Interviewer: The target is a GIY-YIG domain-containing protein from Alphaproteobacteria.

Its sequence is: MISHRDFLDPSHEAPARAGNTGSGGKKVAFFTYIVTNKPRGSLYCGQTDDINRRAWEHRNRVLKGYSHQYNCTALVWFETFESRENALARERQIKNWKRDWKIELIEAANPDWRDLADTLI

The starting minibinder is: PSKEEKAEEIARELVEKYGVEVNLWPDASLRAYIFLVIVPHEDAKELIISENASLEEIREQMENHIKRVLQ

The predicted pose of the binder on its target:
Amino acid sequence: MISHRDFLDPSHEAPARAGNTGSGGKKVAFFTYIVTNKPRGSLYCGQTDDINRRAWEHRNRVLKGYSHQYNCTALVWFETFESRENALARERQIKNWKRDWKIELIEAANPDWRDLADTLI
Amino acid sequence: PSKEEKAEEIARELVEKYGVEVNLWPDASLRAYIFLVIVPHEDAKELIISENASLEEIREQMENHIKRVLQ
């Protein structure tokens, strides 16, 4: 398990810092993010100003038919912005990408498809 | 129950009827409910439903969206 403590660990490297700026700060922040149900699975790109609540919602509010197991939806990528407009523009950009480009973006920073919500504490 | 809870109950009924996997949450900045249909090996299919839609409109929009996804 990679904990939020490990993510806050000074030795934790650039991908988390590039994607997770604003943790613990008092600045207003906006986020563009991608969730999935499994590695290279069903991708969704969204925008939020409360990444912790949104990650929880995706993890806990998936509704599934009786014939399928309940699955968590993992936060596998996010990017932080100082303005809502920039986060929204990034969201629209990513939503228009080919699926393979979204996968490439995720794997560049998160090759193991780890649930980054575990690092947000 | 709240409108969000009633919308969730509608979503549960449709999940059972069509055998789909969905996610539903409110988005305050959009003043909407976000309804996702999860599709194996494809991007999830988003529907944005105004928070002002009636429950009847919510059901109709969700069901039509599911049918379109399953085509």
């Amino acid at each position: 398990m990679i904990s939020h403590r490990d993510f806050l660990d000074p030795s934790h490297e650039a991908p988390a810092r590039a994607g997770n700026t604003g943790s613990g700060g008092k600045k207003v922040a906006f986020f563009t993010y991608i969730v999935t149900n499994k590695p290279r699975g069903s991708l969704y790109c969204g925008q939020t100003d409360d990444i912790n609540r949104r990650a929880w919602e995706h993890r806990n509010r998936v509704l599934k038919g009786y014939s399928h197991q309940y699955n968590c939806t993992a936060l596998v990528w996010f990017e932080t912005f100082e303005s809502r407009e920039n986060a929204l523009a990034r969201e629209r950009q990513i939503k228009n990408w080919k699926r393979d480009w979204k996968i490439e973006l995720i794997e560049a920073a998160n090759p193991d498809w780890r649930d980054l919500a575990d690092t947000l504490i | 129950p709240s409108k969000e809870e009633k919308a969730e109950e509608i979503a549960r009924e449709l999940v059972e009827k069509y055998g789909v996997e969905v996610n539903l949450w409110p988005d305050a900045s959009l003043r909407a409910y976000i309804f996702l249909v999860i599709v194996p090996h494809e991007d999830a299919k988003e529907l944005i439903i105004s928070e002002n839609a009636s429950l009847e409109e919510i059901r109709e929009q969700m069901e039509n969206h599911i049918k379109r996804v399953l085509q």

Designer: All structures and outcomes here are computed predictions, with no experimental check behind them.

Interviewer: The first round is L36Y, in the binder's second strand, where leucine rests against target Y44. Does it reduce binding?

Designer: Yes, predicted binding falls sharply, so leucine stays. The variant has no reliable placement on the target, which leaves its contacts unknown. Tyrosine may be too bulky or too polar for the space beside Y44.

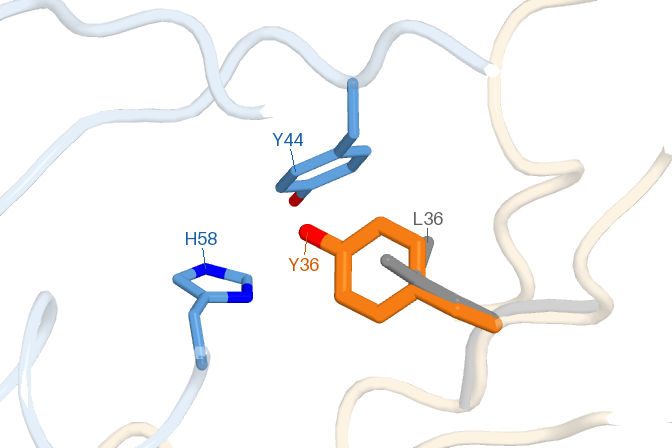
L36Y overlaid on the earlier pose near target Y44 and H58, with the old side chain gray, the new one orange and target residues blue. In every panel, a dashed line is a polar contact in that particular model; a bond that most other predictions lack is treated as absent in the text.

Interviewer: Binder S29, in a loop, just grazes target R84. How do you rate S29N?

Designer: Beneficial, most likely, and the variant becomes the parent sequence for further mutations. Asparagine brushes both D49 and R84 on the target. Its longer polar side chain may suit that charged patch, though such light contacts explain little.

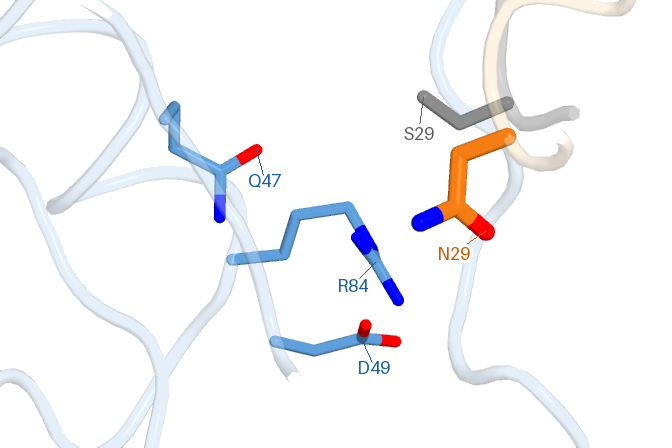
S29N with target Q47, D49 and R84.

Interviewer: Binder loop residue D43 forms salt bridges with target R99 and K102. Would you expect D43Q to loosen the binder's hold?

Designer: Yes, the predicted hold loosens greatly, and aspartate is kept. No convincing complex emerges. Glutamine can form hydrogen bonds but has no charge, so the likely cost is the attraction to those two positive side chains.

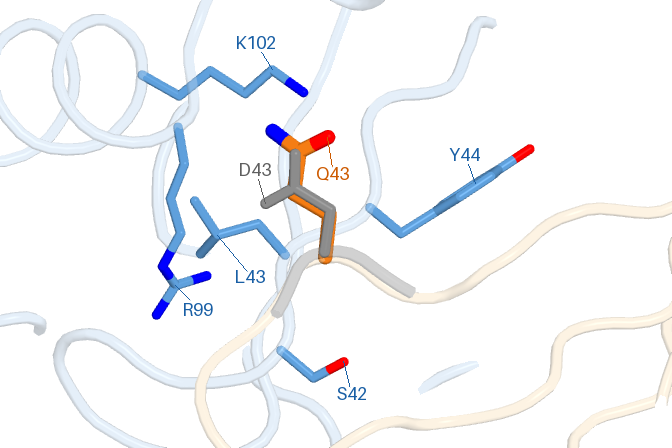
D43Q overlaid on the earlier pose, with target S42, L43, Y44, R99 and K102.

Interviewer: Next door, the backbone of binder A44 hydrogen-bonds to target S42 and to the backbone of L43. Does A44K bring stronger binding than the parent sequence has?

Designer: No, modelled binding is far weaker, so alanine remains. The binder's position becomes uncertain. Backbone bonds draw two chains close together, probably leaving little room for lysine, and nearby target K95 could repel it.

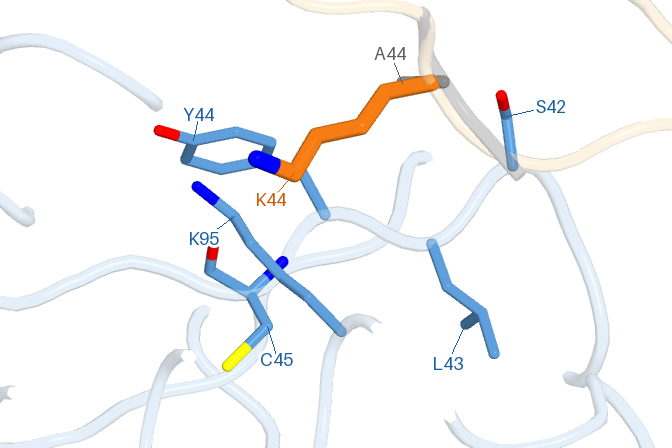
A44K overlaid on the earlier pose, with target S42, L43, Y44, C45 and K95.

Interviewer: Now V22I comes with N29S. Binder V22, in the first strand, pairs backbones with target L63 and leans against it, while N29 lightly touches target D49 and R84. Is this a stronger or a weaker candidate?

Designer: Weaker, the prediction suggests, and neither mutation is kept. Isoleucine preserves valine's contacts, while serine loses the touch on D49. Undoing the earlier gain at position 29 could explain the drop, but isoleucine's share cannot be separated out.

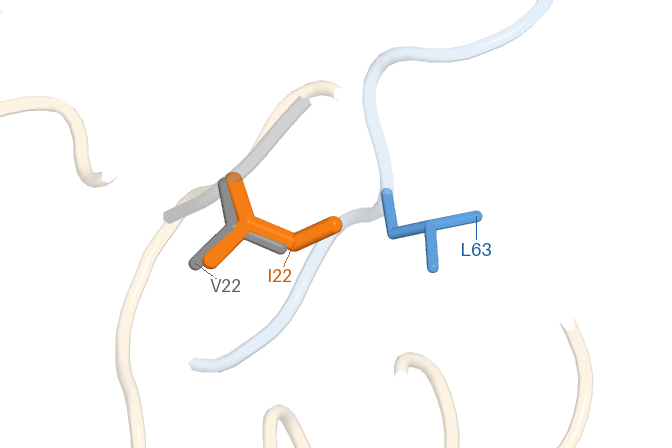
V22I with target L63.

Interviewer: Binder N23, in the first strand, hydrogen-bonds to target H58. Does N23I reduce binding?

Designer: No, it increases predicted binding and joins the parent sequence. Isoleucine lies against target H58, R61 and V62, and binder I38 gains contact with target N37. Covering this partly nonpolar patch seems to be worth more than the hydrogen bond.

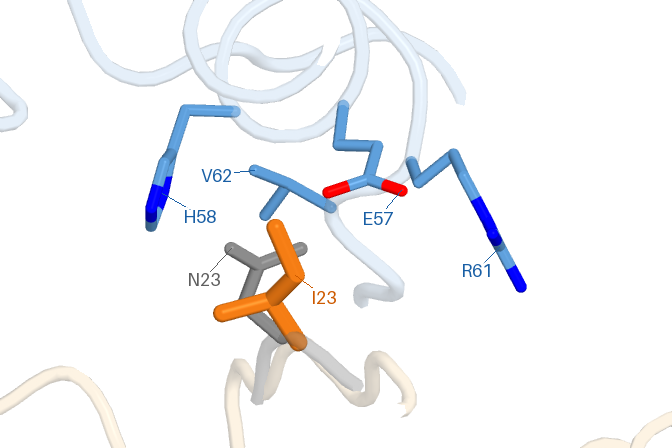
N23I with target E57, H58, R61 and V62.

Interviewer: In the binder's first helix, E8 has a salt bridge with target R61. How would you rate E8Y?

Designer: Neutral, most likely, so the parent sequence keeps glutamate. Tyrosine hydrogen-bonds to R61 and rests against both it and target L63. Those contacts appear to roughly repay the lost charge pair.

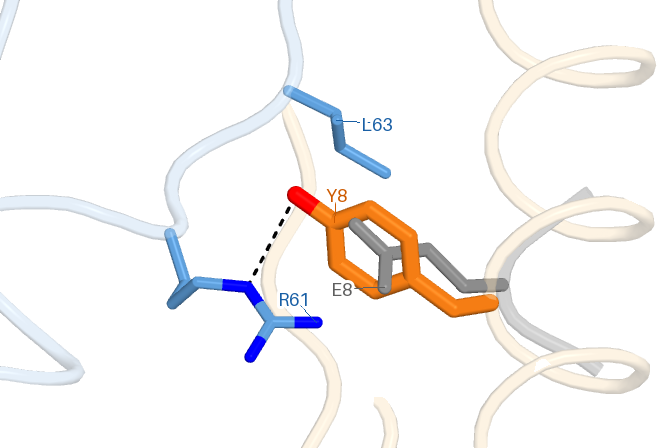
E8Y with target R61 and L63.

Interviewer: On the same helix, R12 lies against target L63. Would you expect R12F to loosen the hold?

Designer: Yes, the modelled hold loosens, and arginine stays. Phenylalanine meets target H68 instead of L63, and binder I23 loses contact with target H58. Arginine's flexible carbon chain may fit against L63 in a way a rigid ring cannot.

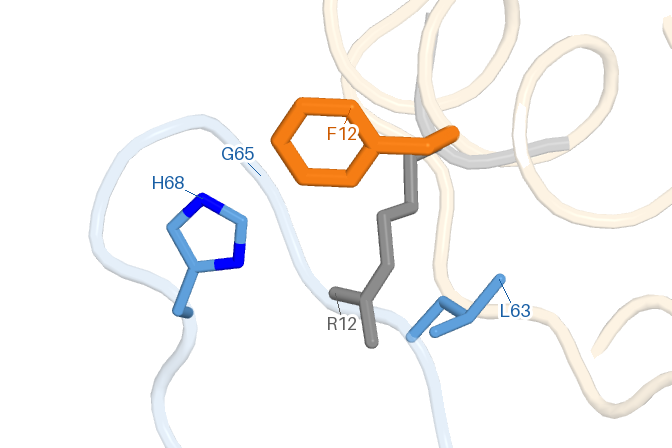
R12F with target L63, G65 and H68.

Interviewer: This round combines V22I and H41D. Binder V22 has its backbone bond and packing with target L63, and loop residue H41 only skims target K38 and R99. Does the pair bring stronger binding than the parent sequence has?

Designer: No, computed binding weakens greatly, and both are dropped. There is no trustworthy bound structure to inspect. An aspartate near two positive residues looks reasonable, so the old contacts don't explain this, and neither mutation can be blamed alone.

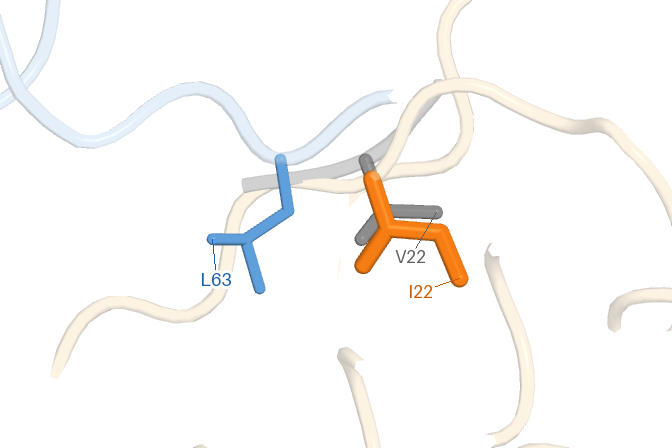
V22I overlaid on the earlier pose, with target L63.

Interviewer: Take E21V with E46I. Binder loop residue E21 touches target V62 and K64 and hydrogen-bonds to N71. Binder E46, in the third strand, rests on target Y44, hydrogen-bonds to it and forms a salt bridge with K95. Is the variant a stronger or a weaker candidate?

Designer: Much weaker, by prediction, so neither carries forward. The binder finds no dependable position. Isoleucine can supply neither of E46's polar interactions, which is a plausible cause, though valine at 21 may contribute.

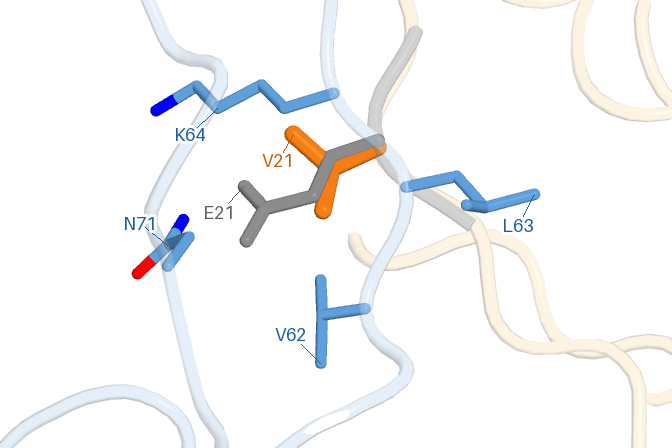
E21V overlaid on the earlier pose, with target V62, L63, K64 and N71.

Interviewer: Binder V15, in the first helix, nestles against target L63 and K64. Does V15T reduce binding?

Designer: Yes, it reduces predicted binding severely, and valine stays. The complex can't be modelled with confidence. Threonine has nearly valine's shape but replaces a methyl with a hydroxyl, which suggests this spot needs to be nonpolar.

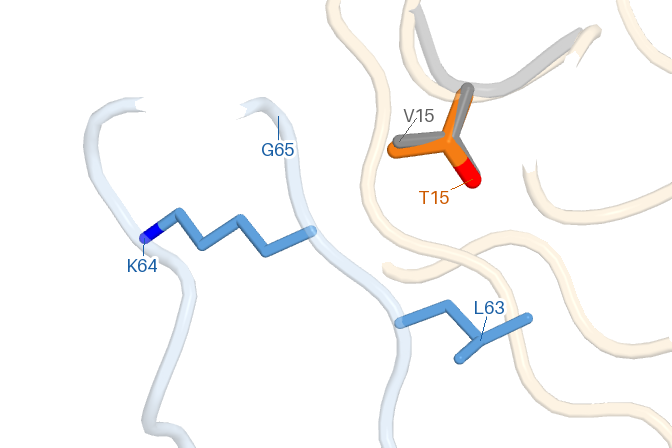
V15T overlaid on the earlier pose, with target L63, K64 and G65.

Interviewer: V15E changes that same valine against target L63 and K64, while N29G removes the binder side chain that brushes target D49 and R84. How do you rate them together?

Designer: Very harmful, most likely, and both are discarded. No credible binding arrangement is predicted. A charge against L63 would fit the intolerance of polarity that threonine suggests, but glycine could also make its loop too flexible.

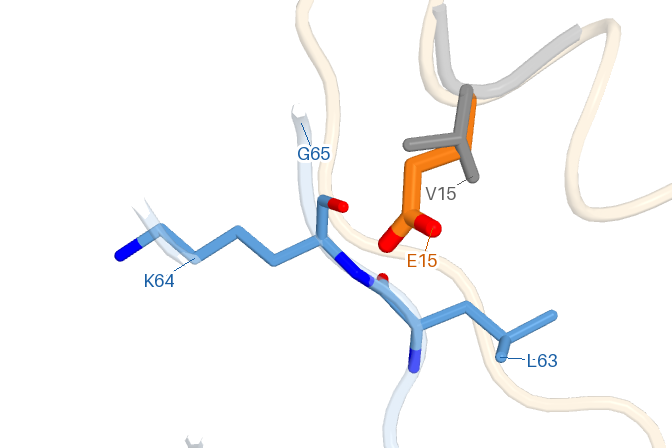
V15E overlaid on the earlier pose, with target L63, K64 and G65.

Interviewer: Now E8Y comes with E21P. Binder E8 has its salt bridge to target R61, and E21 touches target V62 and K64 and hydrogen-bonds to N71. Would you expect the pair to loosen the hold?

Designer: No, the predicted hold tightens greatly, and both enter the parent sequence. Tyrosine hydrogen-bonds to the backbone of target R61 and lies against R61 and L63, while proline rests on K64. The backbones of binder E16, K17 and G19 gain hydrogen bonds to target Y66. In exchange, binder E4 loses its salt bridge to R61, and binder V15 its contact with K64.

Since E8Y alone is about neutral, proline seems to make the difference, by itself or together with tyrosine. Its ring restricts the backbone and may set the loop in a shape that meets Y66.

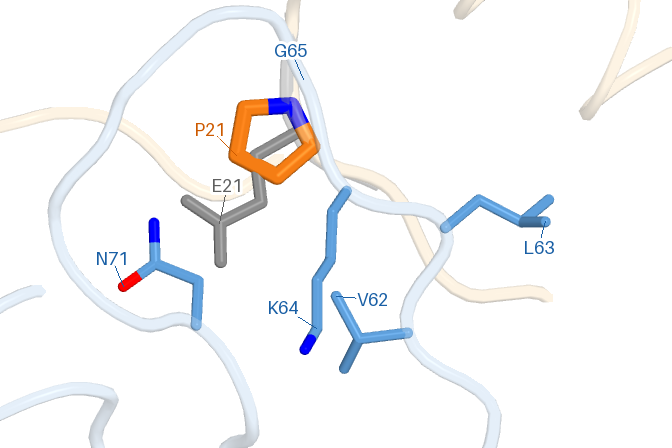
E21P with target V62, L63, K64, G65 and N71.

Interviewer: Binder W25, in the first strand, sits against target Y44, R54 and H58. Does W25Y bring stronger binding than this parent sequence has?

Designer: No, predicted binding weakens, so tryptophan is retained. Tyrosine hydrogen-bonds to target Y33 and touches R54, E57 and H58, but leaves Y44. Binder D27 gains a salt bridge with R54, yet binder E16 loses its bond to target Y66, and binder I38 loses target V62 and T73. The larger ring probably seats the whole interface better.

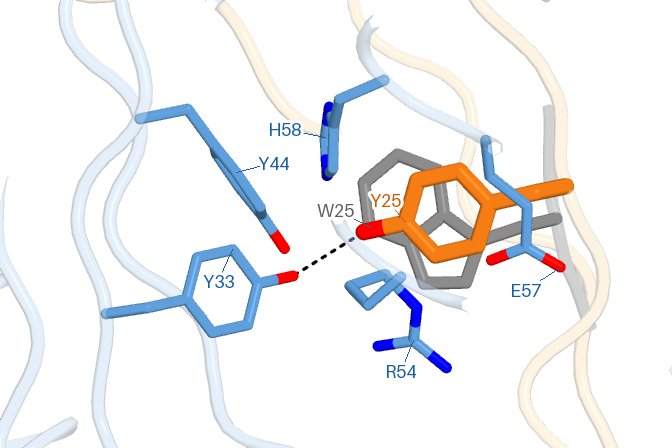
W25Y with target Y33, Y44, R54, E57 and H58.

Interviewer: Binder I38, in a loop, contacts target N37, V62 and T73. Would I38L make a stronger or a weaker candidate?

Designer: Weaker, it seems from the prediction, and isoleucine stays. Leucine keeps T73 and picks up target Y70, but gives up N37 and V62. The two side chains are the same size, so where they branch probably decides the fit.

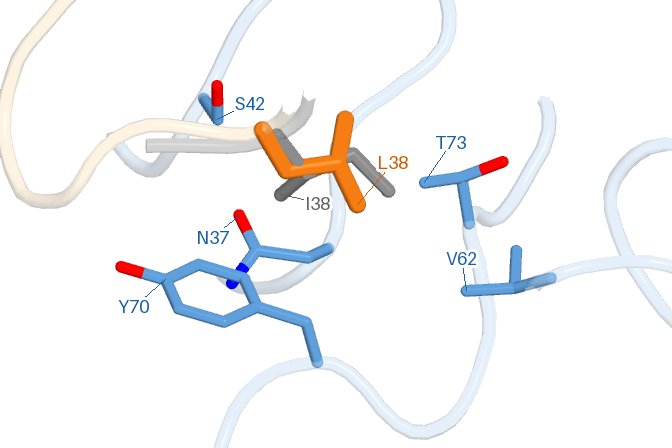
I38L with target N37, S42, V62, Y70 and T73.

Interviewer: Binder K17, in the first helix, hydrogen-bonds through its backbone to target Y66. Does K17I reduce binding?

Designer: No, predicted binding holds about level, and the parent sequence keeps lysine. Isoleucine makes the same backbone bond, which is presumably why the swap matters so little.

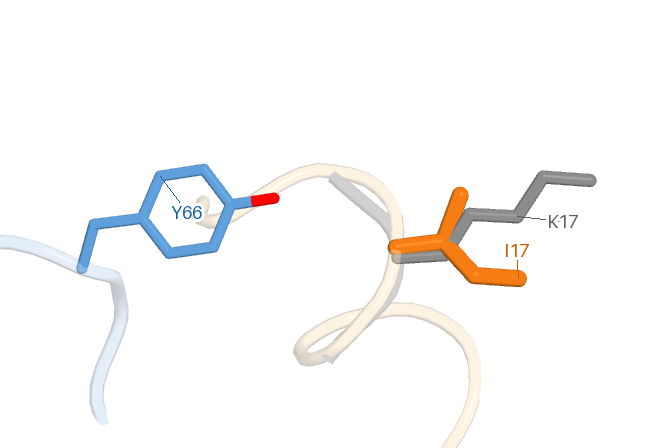
K17I with target Y66.

Interviewer: Which design comes out best overall?

Designer: The one carrying E8Y, E21P, N23I and S29N. It is predicted to bind far better than the starting design, with a confidently modelled interface.

Its sequence is: PSKEEKAYEIARELVEKYGVPVILWPDANLRAYIFLVIVPHEDAKELIISENASLEEIREQMENHIKRVLQ

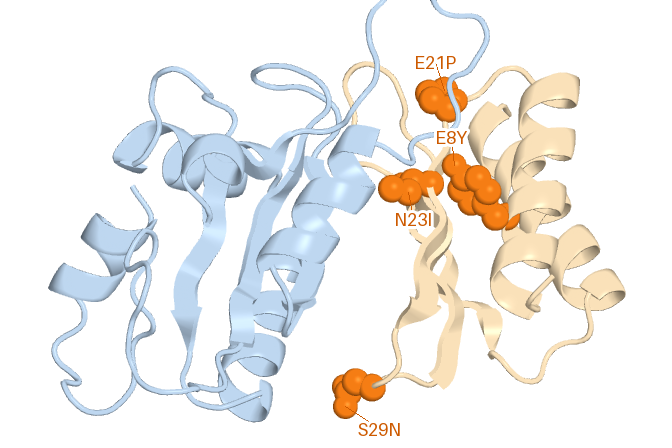
The whole final complex, with the target pale blue, the binder pale orange and the side chains that differ from the start as orange spheres.

Interviewer: What does this target want from a binder?

Designer: Along the target stretch from H58 to Y66, the predictions favor nonpolar packing supported by backbone hydrogen bonds. Binder Y8, R12, V15 and V22 gather around target L63, with a small nonpolar side chain preferred at 15. Isoleucine is favored at 23, and proline at 21 in company with Y8. Target Y66 is held by the binder's backbone, and position 17 accepts either lysine or isoleucine.

Around target Y44, they favor a large aromatic residue at binder position 25, leucine at 36 and a small residue at 44. The target's positive patch appears to want acidic partners: binder D43 for R99 and K102 and, less certainly, E46 for K95. Isoleucine suits binder position 38, and asparagine suits 29.

They argue against polarity at binder position 15, loss of charge at 43, a long positive side chain at 44, and the aromatic replacements at 12 and 36. Even conservative swaps such as W25Y and I38L cost predicted binding, so shape appears to matter alongside chemical class.